Student: Which surface of the target does this nanobody cover? The target is a type II toxin-antitoxin system death-on-curing family toxin from Sphingosinicellaceae.

Target: MAEAIALPPLQAILDLHRQSIERFGGSHGLRDSGAVEAALARAEQLLAYGGPDVGIHAVAAAVGYSLAKIRHPFVDGNNRVAWFTMFVILRLNGFYLDAREVDATAVVLGVADGSVDEISLVTFLQANSWRVRA

Starting binder: DVQLQASGGGSVQAGGSLRLSCVASQNLLDLDAMGWYRQVPGSQRERVALIMGDDTKYAGSVEGRFTISRDNAKNSIYLQMNNLKPEDSAVYYCRAEKLFKYWGQGTQVTVSS

This is the structural model for those sequences.
Amino acid sequence: MAEAIALPPLQAILDLHRQSIERFGGSHGLRDSGAVEAALARAEQLLAYGGPDVGIHAVAAAVGYSLAKIRHPFVDGNNRVAWFTMFVILRLNGFYLDAREVDATAVVLGVADGSVDEISLVTFLQANSWRVRA
Amino acid sequence: DVQLQASGGGSVQAGGSLRLSCVASQNLLDLDAMGWYRQVPGSQRERVALIMGDDTKYAGSVEGRFTISRDNAKNSIYLQMNNLKPEDSAVYYCRAEKLFKYWGQGTQVTVSS
Repeated sequence: MAEAIALPPLQAILDLHRQSIERFGGSHGLRDSGAVEAALARAEQLLAYGGPDVGIHAVAAAVGYSLAKIRHPFVDGNNRVAWFTMFVILRLNGFYLDAREVDATAVVLGVADGSVDEISLVTFLQANSWRVRA
Repeated sequence: DVQLQASGGGSVQAGGSLRLSCVASQNLLDLDAMGWYRQVPGSQRERVALIMGDDTKYAGSVEGRFTISRDNAKNSIYLQMNNLKPEDSAVYYCRAEKLFKYWGQGTQVTVSS
């Protein structure tokens, strides 16, 4: 029995980007709002057609991987937004994601440069999150 | 932006107790998590205890000896540290998370043999 999985709306991801730029620097700007929608649609497609073993970590990884590796919808900060979007997806679904800053940076840079594939990203998220229920 | 003020450190003999306090600048219910971390010179900060809603987690080295708690009316969390060991000596930091991580100033804990 699959549990319902909550996803953030587009505006939440745009707000994560804005906050990330304000906090850590970089240039504001959205190149392609459709690319953000496509990242969310990837997660929905995985849920619809990915089989009975699709879990929240795979859903979060699908969105994060899309943002960091595939689509680059923002002028700047796509890696950080990928991380924060995965954090939010996991939190909405009862998991708290916490990793050392160096490990979080390394995994997302590895996704962006191709050295970490989507399956490895799922494994990382599973190893670095705890089940909590908000 | 979450402001944090940690206090309660000091010196104690091994086997003794201390209670750390951390006051946050906003309602604790608006935060994703709060916790205590510690650091000795030359090492990375390590997680000691975490509170997320009603759920708590502890480092294995402190489980059974340390207790994290909160007082929502005072916007505060606490760390009760019992049966202290010299290995617990460190600077202790309070951390809050609301999307981003926010750190308090450290408070020194020194446990002598």

Tutor: It covers a helical patch including L16, R23, F24, F84, F87 and R91, and a strand-and-loop surface around Y96, D98, W130 and V132. All structures and outcomes here are computed; none is measured. Numbering runs sequentially along each chain, without an antibody scheme.

Student: Binder D32 touches target F87 and forms a salt bridge with R91, while binder D55 grazes target R131 and V132. Can D32->R + D55->K be regarded as beneficial?

Tutor: No, it is predicted to be highly detrimental. The binder has no reliable placement, so the starting sequence remains the working design. The new positive charges may be repelled by the target's arginines.

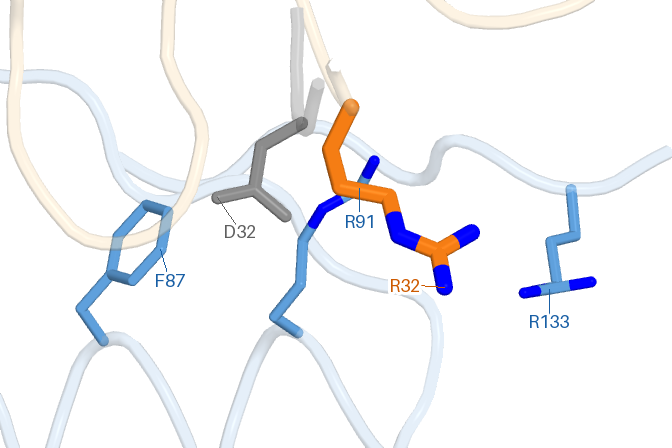
D32->R near target F87, R91 and R133, with the old side chain gray, the new one orange and target residues blue. Only one of the repeated predictions is pictured each time, with dashes for its possible hydrogen bonds; some don't hold up in repeat predictions, and the text doesn't count them.

Student: Binder M52 rests on target Y96 and V132, and binder D55 skims the surface. M52->Q + D55->S: keep or toss?

Tutor: Toss; predicted binding worsens. Glutamine keeps methionine's partners, serine only brushes target W130 through R133, and binder R47 loses target W130. A polar amide may suit this hydrophobic spot poorly, though either substitution could be responsible.

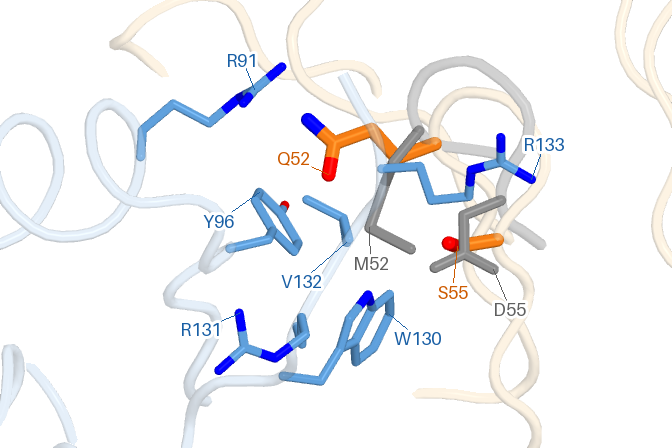
M52->Q + D55->S among target R91, Y96 and W130 through R133.

Student: Binder K57 lies against target W130, L99 against target L16 and F84, and the K101 backbone hydrogen-bonds to target R23. Should I expect K57->Q + L99->S + K101->Y to leave binding intact, or change it?

Tutor: Expect a large change for the worse. No dependable bound arrangement emerges. Serine probably cannot replace leucine's hydrophobic bulk, but the other substitutions may contribute.

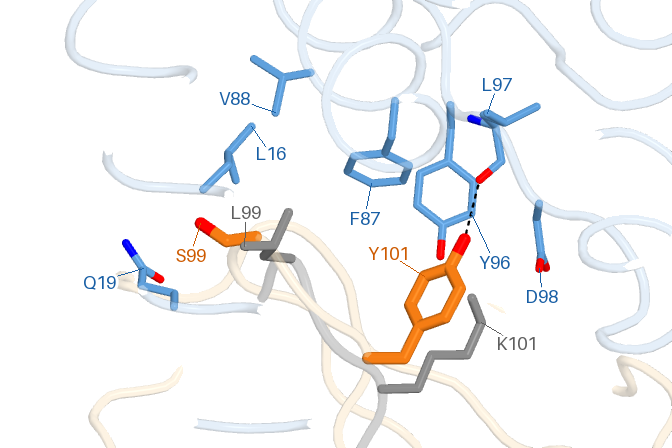
K101->Y + L99->S with target residues including L16, F87, Y96 and D98.

Student: Binder R95 hydrogen-bonds to target Y96 and pairs with D98; binder F100 nestles among target Q19, S20, R23, F24 and F84. Is R95->N + F100->I beneficial?

Tutor: No, it is modelled as detrimental. Asparagine makes no lasting contact, isoleucine keeps only target R23, F24 and F84, and binder K101 loses its backbone hydrogen bond. Both replacements seem too short for the original interactions.

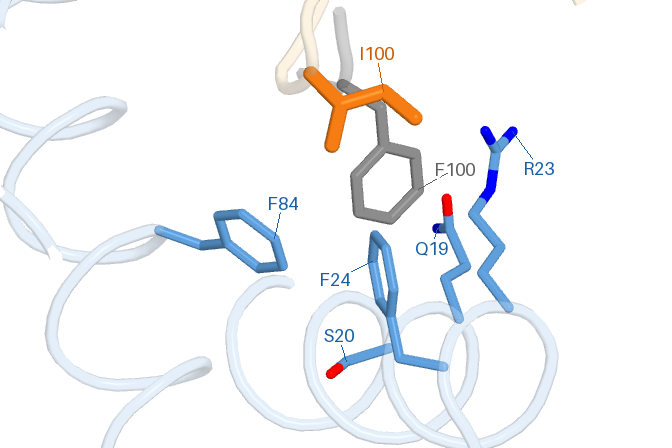
F100->I beside target Q19, S20, R23, F24 and F84.

Student: Binder L29 and G53 have no consistent partners, and D55 hardly reaches target R131 and V132. L29->R + G53->D + D55->V: keep or toss?

Tutor: Keep; predicted binding improves, and this becomes the working design. Binder D53 forms salt bridges with target R91 and R133, and both it and V55 press on target V132. Binder R29 stays unengaged. Charge pairing and hydrophobic contact plausibly help, though their shares are unknown.

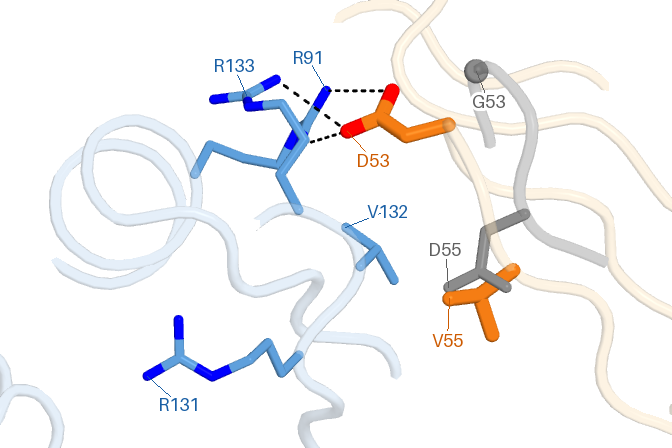
G53->D + D55->V near target R91, R131, V132 and R133.

Student: Binder L50 only brushes target Y96, D98 and W130. Should I expect L50->M to change binding?

Tutor: Yes, for the better in the prediction, so it joins the working design. Methionine settles against target Y96, probably because its longer, flexible chain reaches a ring that branched leucine can only graze.

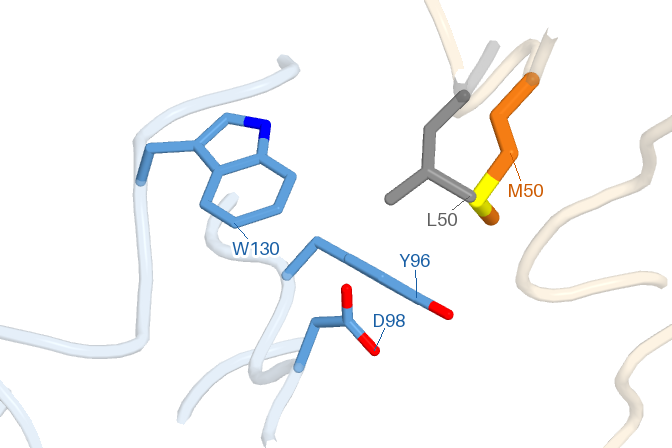
L50->M beside target Y96, D98 and W130.

Student: Binder M52 now touches target Y96, W130 and V132. Binder E97 contacts target F87 and Y96, hydrogen-bonding to the latter. Can M52->A + E97->T be considered beneficial?

Tutor: Yes, predicted binding improves, and both carry forward. Alanine retains target Y96 and V132, and threonine preserves glutamate's contacts. Binder D32 gains contact with target Y96, binder R95 a hydrogen bond to it, and binder M50 contact with target W130. Smaller side chains may let their neighbours settle closer, and removing a negative charge near target D98 may also help.

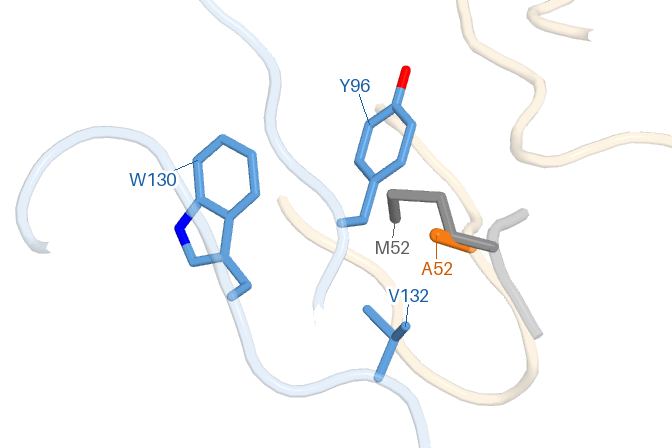
M52->A beside target Y96, W130 and V132.

Student: Binder R95 holds target Y96 and D98, while binder L99 sits against target L16, F84 and F87. R95->W + L99->I: keep or toss?

Tutor: Toss; computed binding worsens sharply, leaving no trustworthy pose. Tryptophan cannot make arginine's salt bridge, and isoleucine's branching may fit the helical patch badly.

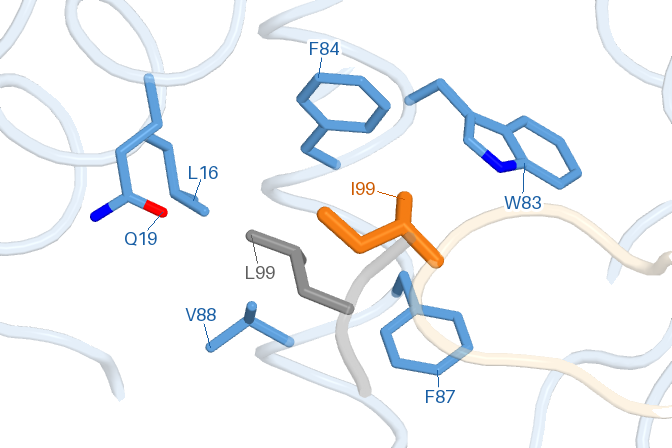
L99->I among target L16, Q19, W83, F84, F87 and V88.

Student: Binder D32 pairs with target R91 and touches F87 and Y96; binder F100 occupies the patch around target F24 and F84. Would D32->I + F100->Q leave binding intact?

Tutor: No, predicted binding is far worse, and the binder's position becomes uncertain. The likely cause is removing a salt bridge, putting an amide in place of a well-packed ring, or both.

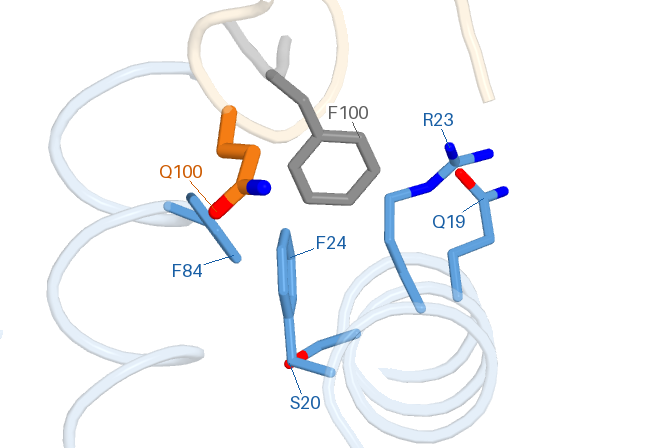
F100->Q beside target Q19, S20, R23, F24 and F84.

Student: Binder A52 contacts target Y96 and V132, V55 meets target V132, and T97 engages target F87 and Y96. Is restoring the starting residues, A52->M + V55->D + T97->E, beneficial?

Tutor: No, it is computed to be strongly detrimental. There are gains: methionine reaches target W130, aspartate hydrogen-bonds to the target R133 backbone, and binder Q44 meets target R100. But glutamate sits near the like charge of target D98, and binder D32, D53 and L99 lose target Y96, V132 and F87, respectively. Repulsion and poorer seating may outweigh the added contacts.

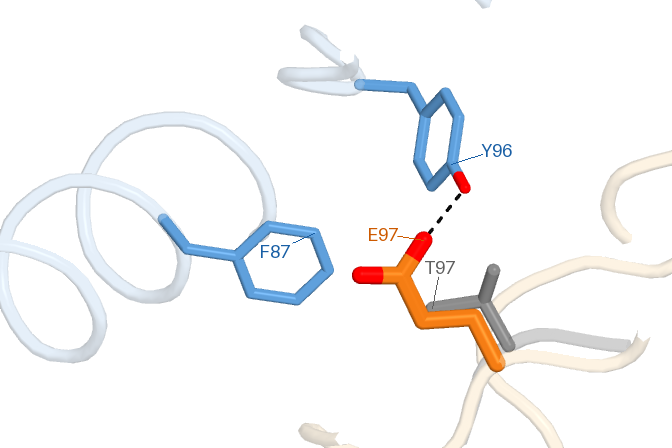
T97->E beside target F87 and Y96.

Student: Binder Y102 lies against target R23 and hydrogen-bonds to it. Y102->G: keep or toss?

Tutor: Toss; this substitution alone makes predicted binding much worse, with no convincing complex. Losing the ring against the arginine probably matters, and glycine may also loosen the binder's CDR3 loop.

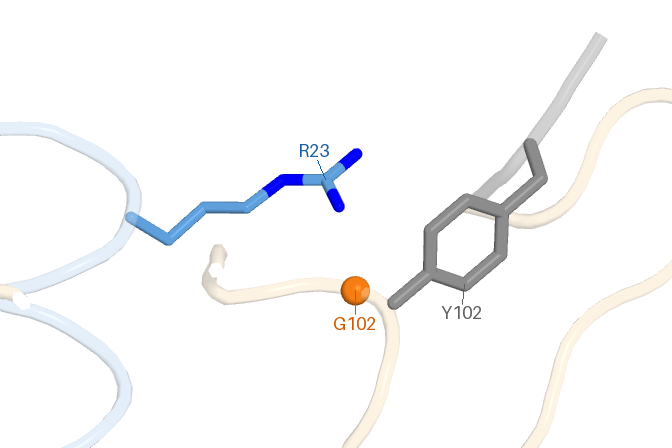
Y102->G near target R23, with the variant laid onto the earlier design's pose.

Student: Binder D53 pairs with target R91 and R133 and touches V132. Should I expect D53->Y to leave binding intact, or change it?

Tutor: Expect it to stay about intact; the working design retains aspartate. Tyrosine leans on target V132 and R133, while binder A52 loses target Y96. Ring packing may compensate for the salt bridges, or they may contribute little.

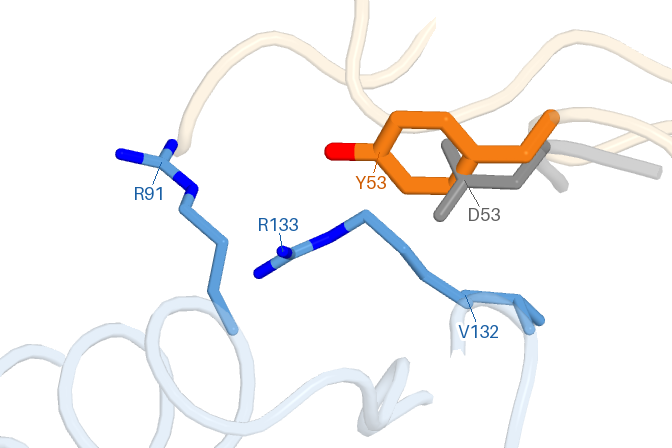
D53->Y beside target R91, V132 and R133.

Student: With binder D53 still paired to those arginines, and L99 against target L16, F84 and F87, is D53->E + L99->N beneficial?

Tutor: No, the prediction is far worse. Glutamate keeps target R91 and V132 but loses R133, asparagine retains only target L16, and binder A52 loses target Y96. Since binder position 53 tolerates even tyrosine, the polar residue at 99 is the likelier cause, though it is not isolated here.

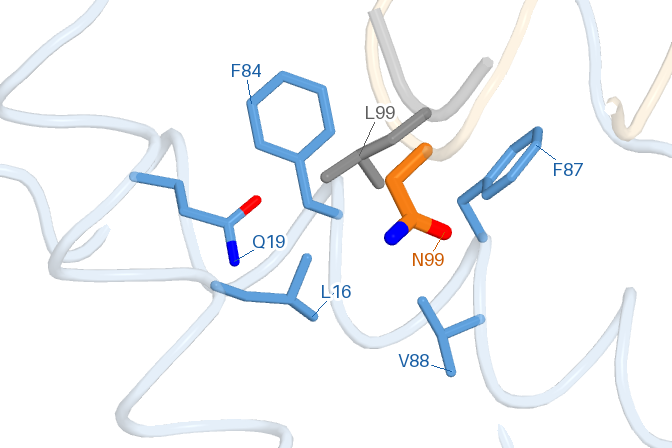
L99->N among target L16, Q19, F84, F87 and V88.

Student: Binder M50 rests on target Y96 and W130, and V55 on target V132. M50->L + V55->D: keep or toss?

Tutor: Toss; modelled binding falls steeply. Leucine holds only target W130, and aspartate merely skims W130, R131 and R133. Binder A52, D53 and L99 lose target Y96, R133 and F87, respectively, suggesting that weaker local packing unsettles the wider interface.

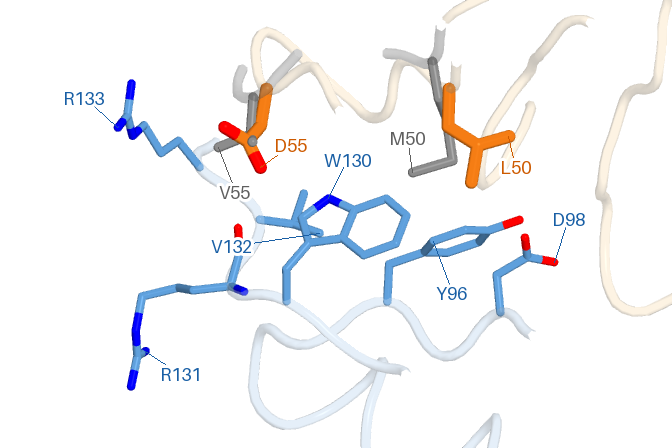
M50->L + V55->D near target Y96, D98 and W130 through R133.

Student: Binder A52 touches target Y96 and V132, and K57 lies along target W130. Should I expect A52->P + K57->S to change binding?

Tutor: Yes, expect it to be much worse. Proline contacts target Y96, W130 and V132, and serine still meets W130. However, binder D32 and T97 lose packing against target Y96, and binder L99 loses target F87. Rigid proline may shift the binder, or serine may cover the tryptophan less well.

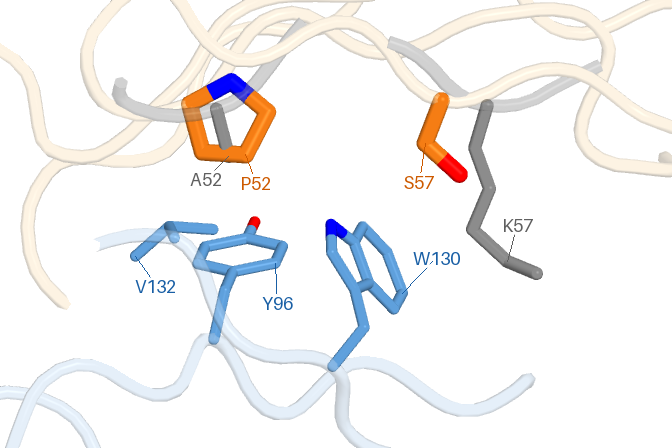
A52->P + K57->S beside target Y96, W130 and V132.

Student: Which design comes out best overall?

Tutor: The one carrying L29->R + L50->M + M52->A + G53->D + D55->V + E97->T. It is predicted to bind far better than the start, with a confidently modelled interface.

Final binder: DVQLQASGGGSVQAGGSLRLSCVASQNLRDLDAMGWYRQVPGSQRERVAMIADDVTKYAGSVEGRFTISRDNAKNSIYLQMNNLKPEDSAVYYCRATKLFKYWGQGTQVTVSS

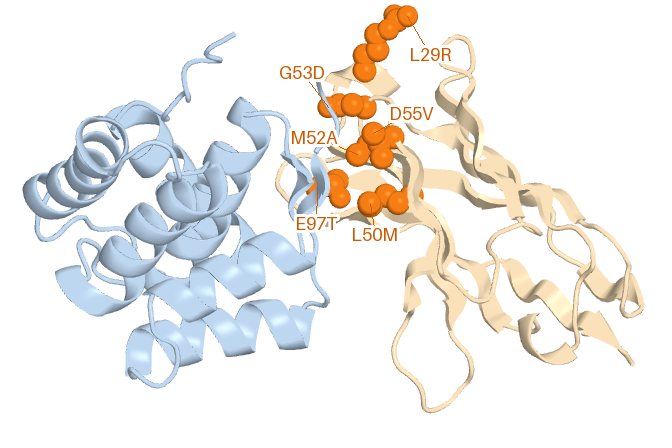
The whole final complex, with the target pale blue, the binder pale orange and side chains that differ from the start as orange spheres.

Student: What does this target want from a binder?

Tutor: On the helices, the predictions favor hydrophobic and aromatic side chains: binder L99 against target L16, F84 and F87, binder F100 around target F24, and binder Y102 on target R23. Of these, only Y102 is changed alone.

Around target Y96, W130 and V132, they favor flexible binder M50, small A52 and T97, hydrophobic V55 and long K57, with the cleanest evidence for M50. They also favor matched charges: binder D32 opposite target R91, and binder R47 and R95 opposite target D98. Binder position 53 accepts aspartate or tyrosine.

Mostly from combined substitutions, the predictions argue against positive binder residues at 32 and 55, an acid at 55 or 97, polar replacements at 99 and 100, glutamine or proline at 52, and losing the side chain of R95 or Y102.